# Side-chain swaps in a nanobody against a helix-turn-helix protein

The target is a helix-turn-helix protein from Solirubrobacter: MRSRTTDHFTRRRNVLLAQHHRDQGWSIAQIAHLLNRAPATIRGYLHDPTGTKAKARKAGYAGICHKCGAPTSGADGKGRAAQHCQRCKPQSRPRWTRETVRGAHRFWRERFGFPASSVDWSGTHARRRGGDALSRYQSARWPSQSVIRRLYGTPAAAVADAFPPEHDEHARS

The starting nanobody, numbered sequentially along its chain, is: EVQLVESGGGVVQPGGSLRLSCVASRIISRLLFTAWYRQTPGNQRDWLATINPFDTTTYADSVKGRFTVSRDNAKNTVYLQMNSLRPEDTALYYCRDLVTGYWGQGTLVTVSS

The predicted pose of the binder on its target:
Amino acid sequence: MRSRTTDHFTRRRNVLLAQHHRDQGWSIAQIAHLLNRAPATIRGYLHDPTGTKAKARKAGYAGICHKCGAPTSGADGKGRAAQHCQRCKPQSRPRWTRETVRGAHRFWRERFGFPASSVDWSGTHARRRGGDALSRYQSARWPSQSVIRRLYGTPAAAVADAFPPEHDEHARS
Amino acid sequence: EVQLVESGGGVVQPGGSLRLSCVASRIISRLLFTAWYRQTPGNQRDWLATINPFDTTTYADSVKGRFTVSRDNAKNTVYLQMNSLRPEDTALYYCRDLVTGYWGQGTLVTVSS
């Protein structure tokens, strides 16, 4: 359908229609249905009718990708231009720490009744085993074997940190 | 010394909604890995939902689709939004900081017609 491509005149018309029906008391959902647009789009029409706020936010953070040199847009979350384009953007992942790995071990033991082994947190081994092992692995996001090696050197050290004999309530009962 | 405080419990009719809050003291500087549990008399605490340090949430089958966990880092608070409540949801609700192992004191939820 050729009307799926939104040009400037079509957007301007839809903004005016959205404003008119909103003034007449129509809900966002009703206007979205009328204009064949997502409710989020209607909210954008009403709160940013010229699109200027969205363009200004992007323009204020124009930069150059440190990896490939392509233009970037948007912020890095610290008020500076993004350092990578969408293609080169590293998958943003907060890192596991010893504290949060300790939490993962305690959560696993409480939920399943036994401490996680080194293979329980391996996707490859969980998929080969299938069944309950796969279900437990898939129940949450767990630290990988490489994370455990980086933080503790060995899986046993991570278990010992999470369940020290002197402070482990389960060991004392 | 209280490290975690649950609030928001009360009496609601079946089909109603409640939002529970879990607020950490300053000793627990951030709620990075938090789980919700509930307990009925004579039973062990049942796990309900978890939010991990990456904002990934997981849910027990009994509450999936009805309960939502979220976090507000600015307030150092984790929430449990409970919708479509049933009489079987009547329990004492606890949050637990999985990093430190501390439990809250619990907040009572009663679903009764």

Every structure and binding outcome described here comes from computational prediction rather than measurement.

## Trial 1

What does L32F, in the binder's CDR1, do to the starting design?

The variant is predicted to bind more weakly, so the starting design remains the running best. L32 rests against target T100, whereas the phenylalanine variant cannot be placed reliably. The ring may be too bulky for this spot.

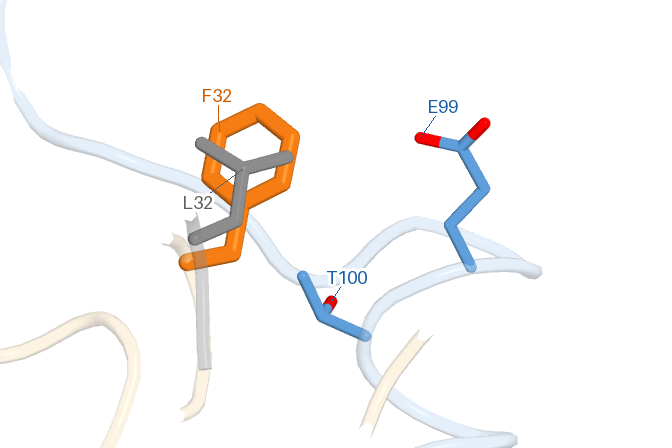
L32F beside target E99 and T100, with the old side chain gray, the new one orange and target residues blue. Here and below, any dashes link polar atoms that lie close in one sampled model; the text goes by what most predictions agree on, which may be fewer bonds.

## Trial 2

How do F33L, P53W and G101R, one swap in each CDR, fare together?

They score below the running best and are dropped. Beforehand, binder F33 lies against target W96, G103, A104 and F107, P53 meets target T100, and G101 grazes target R106. The variant's pose is uncertain, and no single swap can be blamed.

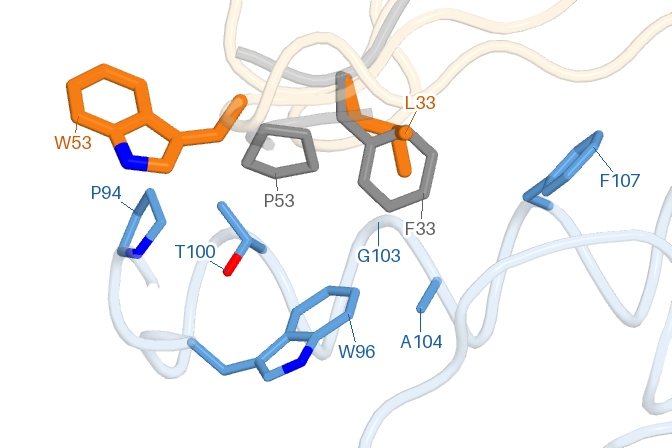
F33L and P53W laid onto the earlier pose, with target P94, W96, T100, G103, A104 and F107.

## Trial 3

What happens with L98F in CDR3?

The design is predicted to bind far more tightly and becomes the running best. Leucine touches target G103 and F107. Phenylalanine keeps both, reaches target R106 and E110, and adds a backbone hydrogen bond to R106. These residues line one face of a helix, where glycine's lack of a side chain probably leaves room for a broad ring.

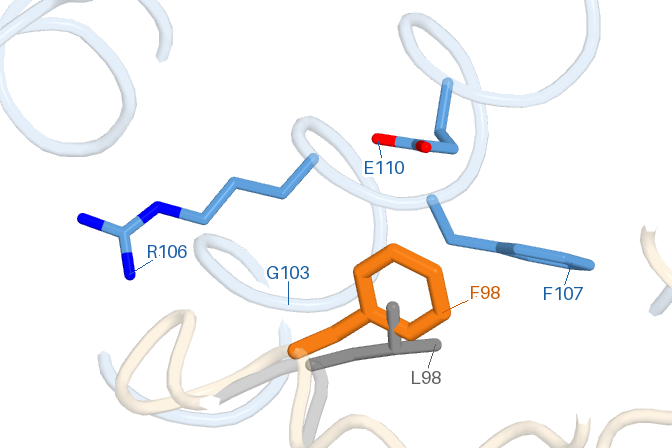
L98F with target G103, R106, F107 and E110.

## Trial 4

What comes of combining F33W in CDR1, N52G in CDR2 and V99G in CDR3?

The predicted effect is positive, and all three are carried forward. W33 keeps phenylalanine's partners and adds target T100, hydrogen bonding to its backbone, which a phenyl ring cannot do. G52 gives up a faint contact with target R141. G99 loses valine's packing against target E99 but retains the backbone bond to R106.

Elsewhere, binder R30 gains a salt bridge to target E99, P53 reaches target W96, and T58 trades packing against target A140 for a bond to the S139 backbone. This trial alone cannot divide the credit.

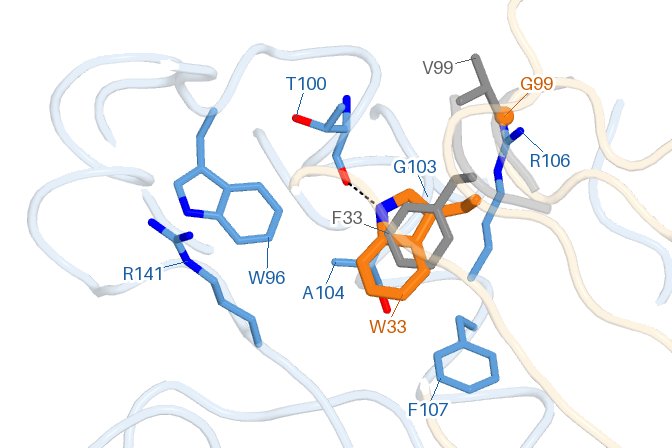
F33W and V99G with target W96, T100, G103, A104, R106, F107 and R141.

## Trial 5

How does the design respond to W33F, F98G and G99D together?

It is predicted to bind far worse, and the running best stands. No dependable pose emerges. Glycine removes the ring that covered the target helix, phenylalanine cannot make tryptophan's bond to target T100, and aspartate may bring negative charge near target E99. Any of these could contribute.

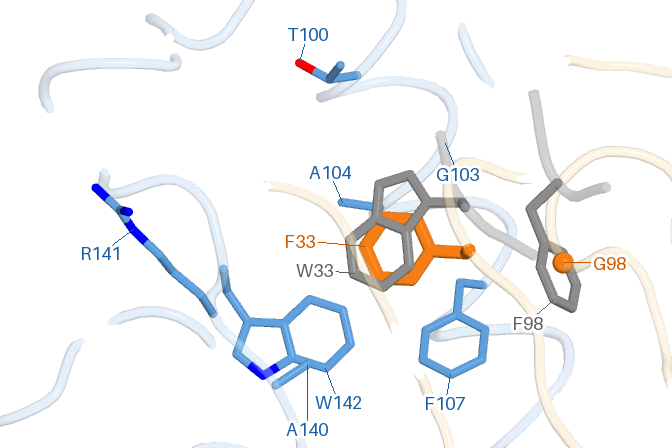
W33F and F98G with target T100, G103, A104, F107, A140, R141 and W142.

## Trial 6

What if L32G removes a side chain from CDR1?

The swap is predicted to be helpful and joins the running best. Leucine sits against target E99 and T100, while glycine only brushes T100, and the pose shifts. Binder L31 gains target P94 and R95, and R26 replaces binder R30 in the salt bridge to target E99. Binder P53 and F54 lose target T100 and R95, respectively. A small, flexible residue may let its neighbours settle more favorably, which also fits the L32F result.

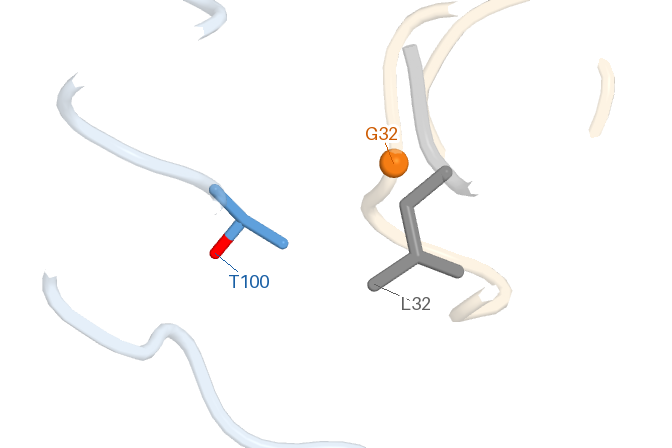
L32G near target T100, with the old binder laid onto the new pose.

## Trial 7

What does adding a methyl group through G99A do in CDR3?

It is predicted to be harmful, so glycine stays. The backbone of binder G99 hydrogen bonds to target R102 and R106, but alanine holds only R106. Glycine may permit a loop shape that reaches both arginines.

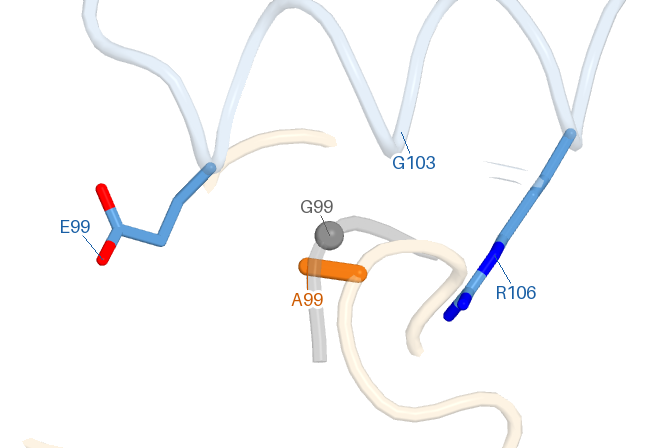
G99A with target E99, G103 and R106.

## Trial 8

How does F54Y in CDR2 compare with the running best?

It scores about level and is not adopted. Either ring lies against target P94 and R141, so the added hydroxyl appears to contribute little.

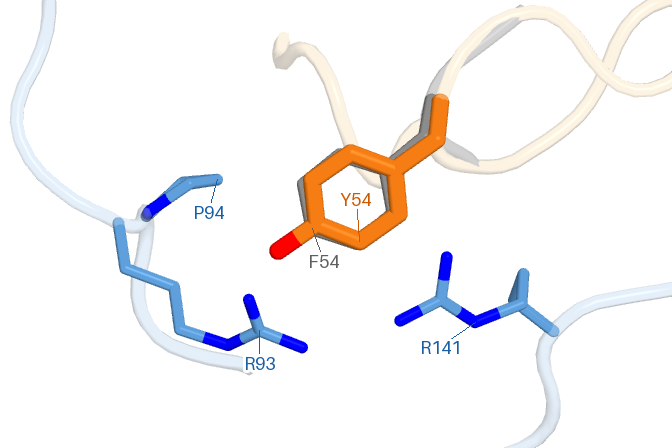
F54Y with target R93, P94 and R141.

## Trial 9

What follows when G99V restores the starting residue?

The design is predicted to bind more weakly, and glycine is retained. Valine regains contact with target E99 but, like alanine, loses the backbone bond to R102. The binder shifts: its P53 and F54 gain packing, while R26 loses its salt bridge and L31 leaves target P94 and R95. Backbone freedom seems more valuable here than side-chain contact.

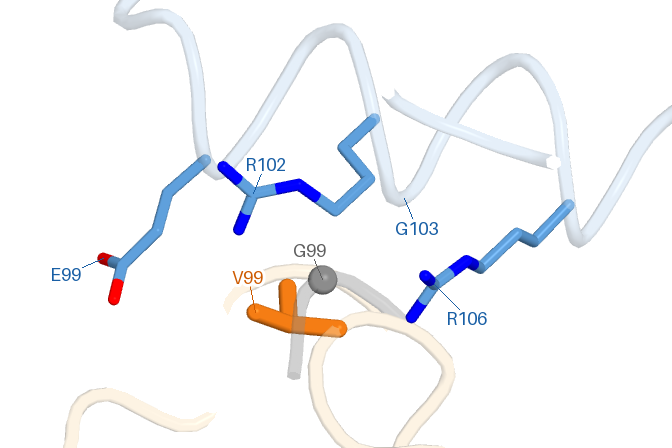
G99V with target E99, R102, G103 and R106.

## Trial 10

What is the effect of W33F on its own?

It is predicted to be harmless, though no improvement, and W33 stays. Phenylalanine keeps target A104, F107, A140 and W142, but loses W96, G103 and the bond to T100. Binder P53 gains target R141, while framework W47 loses target F107. The smaller ring apparently suffices, suggesting that tryptophan's hydrogen bond is dispensable in this design.

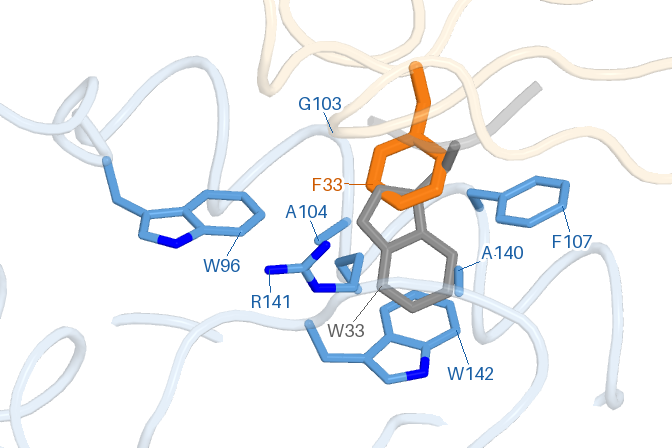
W33F with target W96, G103, A104, F107, A140, R141 and W142.

## Trial 11

Where do L31Y, F54D and G101Y, spread across the CDRs, leave the design?

It scores far below the running best, and none is kept. Y31 retains leucine's contacts with target P94 and T100 but loses R95 and W96. D54 exchanges ring packing against target P94 and R141 for a salt bridge to R141. Y101 reaches target R106, P164 and H167 and bonds to the A162 backbone, while binder G99 loses its bond to target R102. The new contacts seem not to repay the losses, though no swap is isolated.

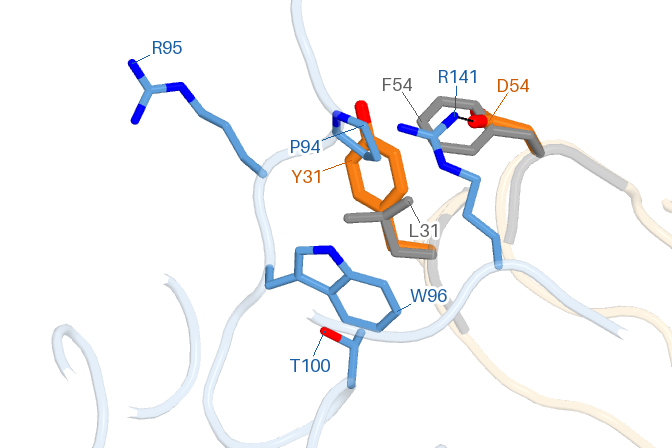
L31Y and F54D with target P94, R95, W96, T100 and R141.

## Trial 12

What about R26Y in CDR1 with F98L and G99N in CDR3?

The predicted effect is strongly negative, leaving the running best unchanged. The pose moves, and Y26 offers no lasting contact in place of the salt bridge to target E99. L98 keeps target F107 and the backbone bond to R106 but loses the ring's wider packing. N99 touches target E99 and T100 and keeps its backbone bond to R102, though not to R106. The cost may be shared among the swaps.

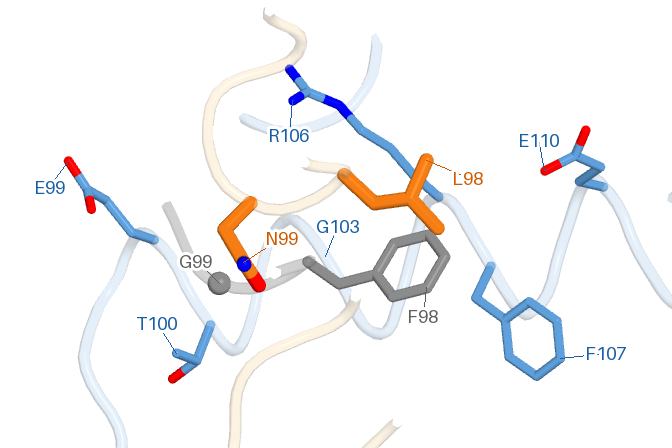
F98L and G99N with target E99, T100, G103, R106, F107 and E110.

## Trial 13

What does G101D, which adds a negative charge to CDR3, change?

Predicted binding is about the same, so G101 remains. Aspartate could in principle pair with target R106, but like glycine it only skims that residue.

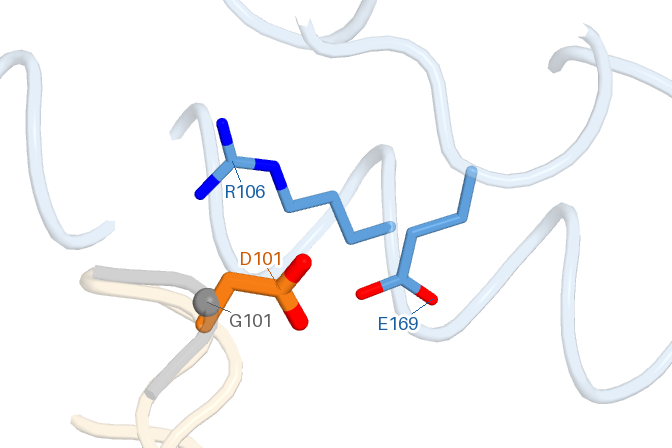
G101D with target R106 and E169.

## Trial 14

How does I27Y in CDR1 fare?

The predicted effect is neutral, and the swap is set aside. Isoleucine leans on target R87 and C88, whereas tyrosine finds no consistent partner. That patch probably contributes little.

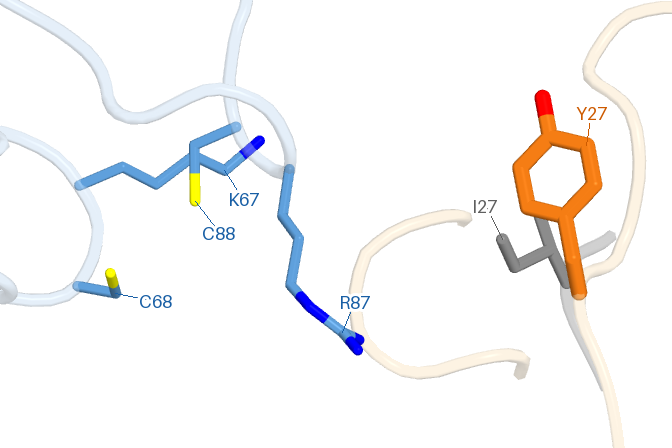
I27Y with target K67, C68, R87 and C88.

## Trial 15

What happens when T56S trims a methyl group from CDR2?

The variant scores on a par with the running best, which keeps T56. Threonine lightly touches target S139, A140 and R141, and serine grazes the latter two. Although the pose shifts, the position appears peripheral.

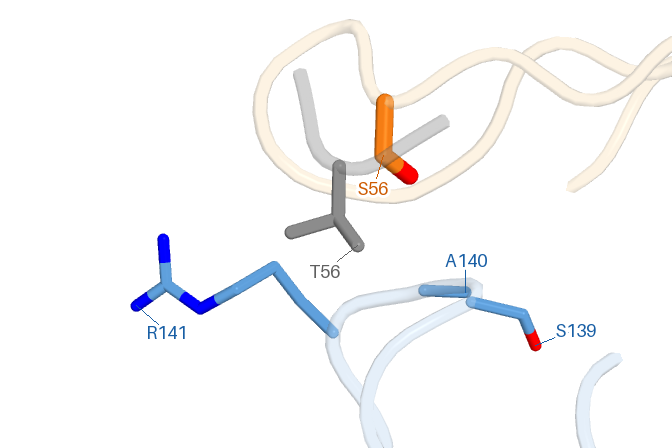
T56S with target S139, A140 and R141.

## Trial 16

What does F98V do in CDR3?

The design is predicted to bind much more weakly, so F98 stays. In a shifted pose, valine still meets target R106 and F107 but loses G103, E110 and the backbone bond to R106. A short, branched side chain seems unable to span this helix face.

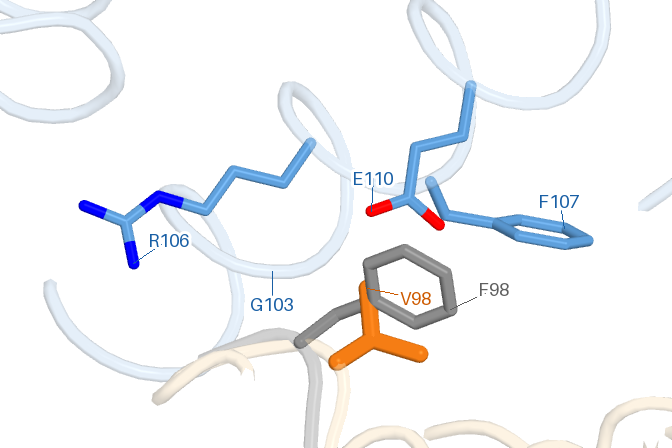
F98V with target G103, R106, F107 and E110.

## Trial 17

How does the polar swap F98N compare with the running best?

It scores far below and is discarded. The binder moves, and its P53 picks up target R141. Asparagine keeps target G103 and the backbone bond to R106 but loses packing against R106, F107 and E110. Since the bond survives, the ring's broad contact is probably what matters most.

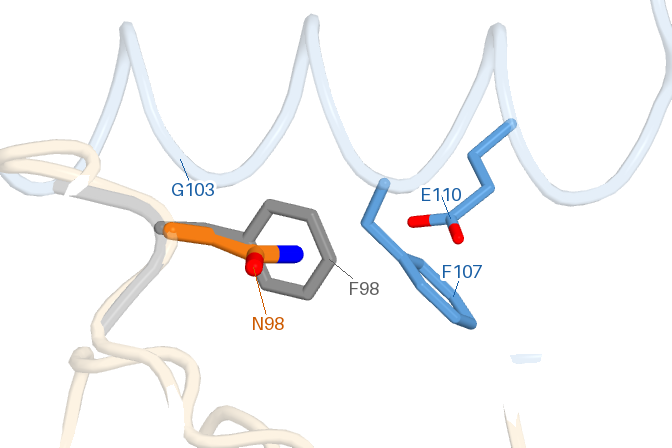
F98N with target G103, F107 and E110, the old binder laid onto the new pose.

## Trial 18

What results from shortening a CDR1 side chain with I27V?

The variant is predicted to bind about as well, and I27 is retained. Valine lets go of target R87 and C88 at no evident cost, just as tyrosine does.

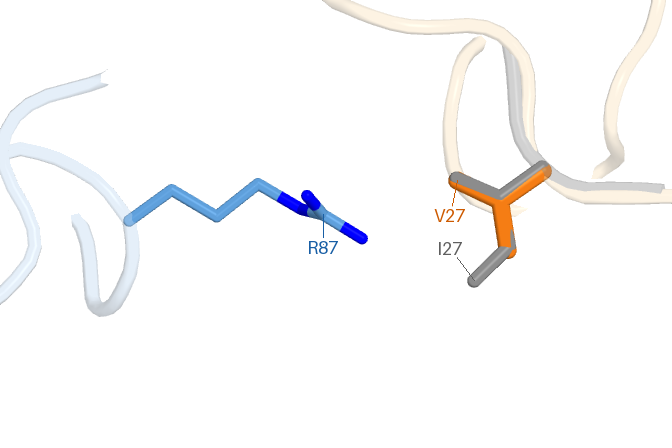
I27V near target R87, with the old binder laid onto the new pose.

## The overall best design

The best design carries L32G, F33W, N52G, L98F and V99G. It has a confidently modelled interface and is predicted to bind far better than the starting nanobody.

Its sequence is: EVQLVESGGGVVQPGGSLRLSCVASRIISRLGWTAWYRQTPGNQRDWLATIGPFDTTTYADSVKGRFTVSRDNAKNTVYLQMNSLRPEDTALYYCRDFGTGYWGQGTLVTVSS

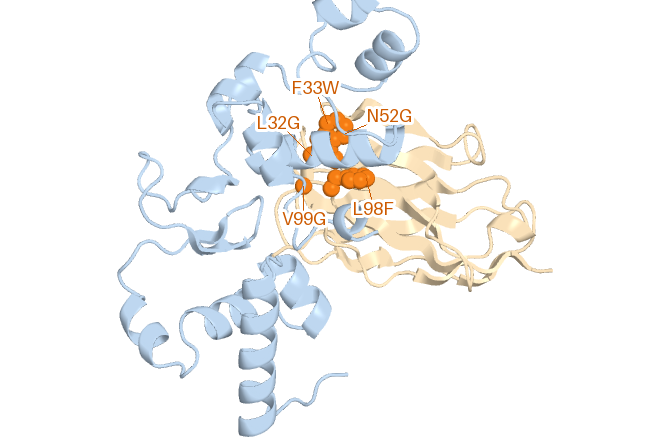
The final complex, with the target pale blue, the binder pale orange and side chains that differ from the start as orange spheres.

## What this target wants from a binder

The predictions favor aromatic cover for the target helix bearing G103, R106, F107 and E110. Phenylalanine at binder position 98 is the clearest preference, while position 33 accepts tryptophan or phenylalanine. Binder Y37, W47, T50 and R96 also contact this helix, though their importance is untested.

Glycine is favored at binder positions 32 and 99, probably because it helps the loops settle. In that arrangement, binder L31 lies along the target's P94–W96 loop, R26 pairs with target E99, and the G99 backbone bonds to target R102 and R106. Either phenylalanine or tyrosine suits binder position 54, and positions 27, 56 and 101 tolerate the single swaps tried.

The predictions argue against smaller or polar replacements for F98, bulk at position 32, and even a methyl group at position 99.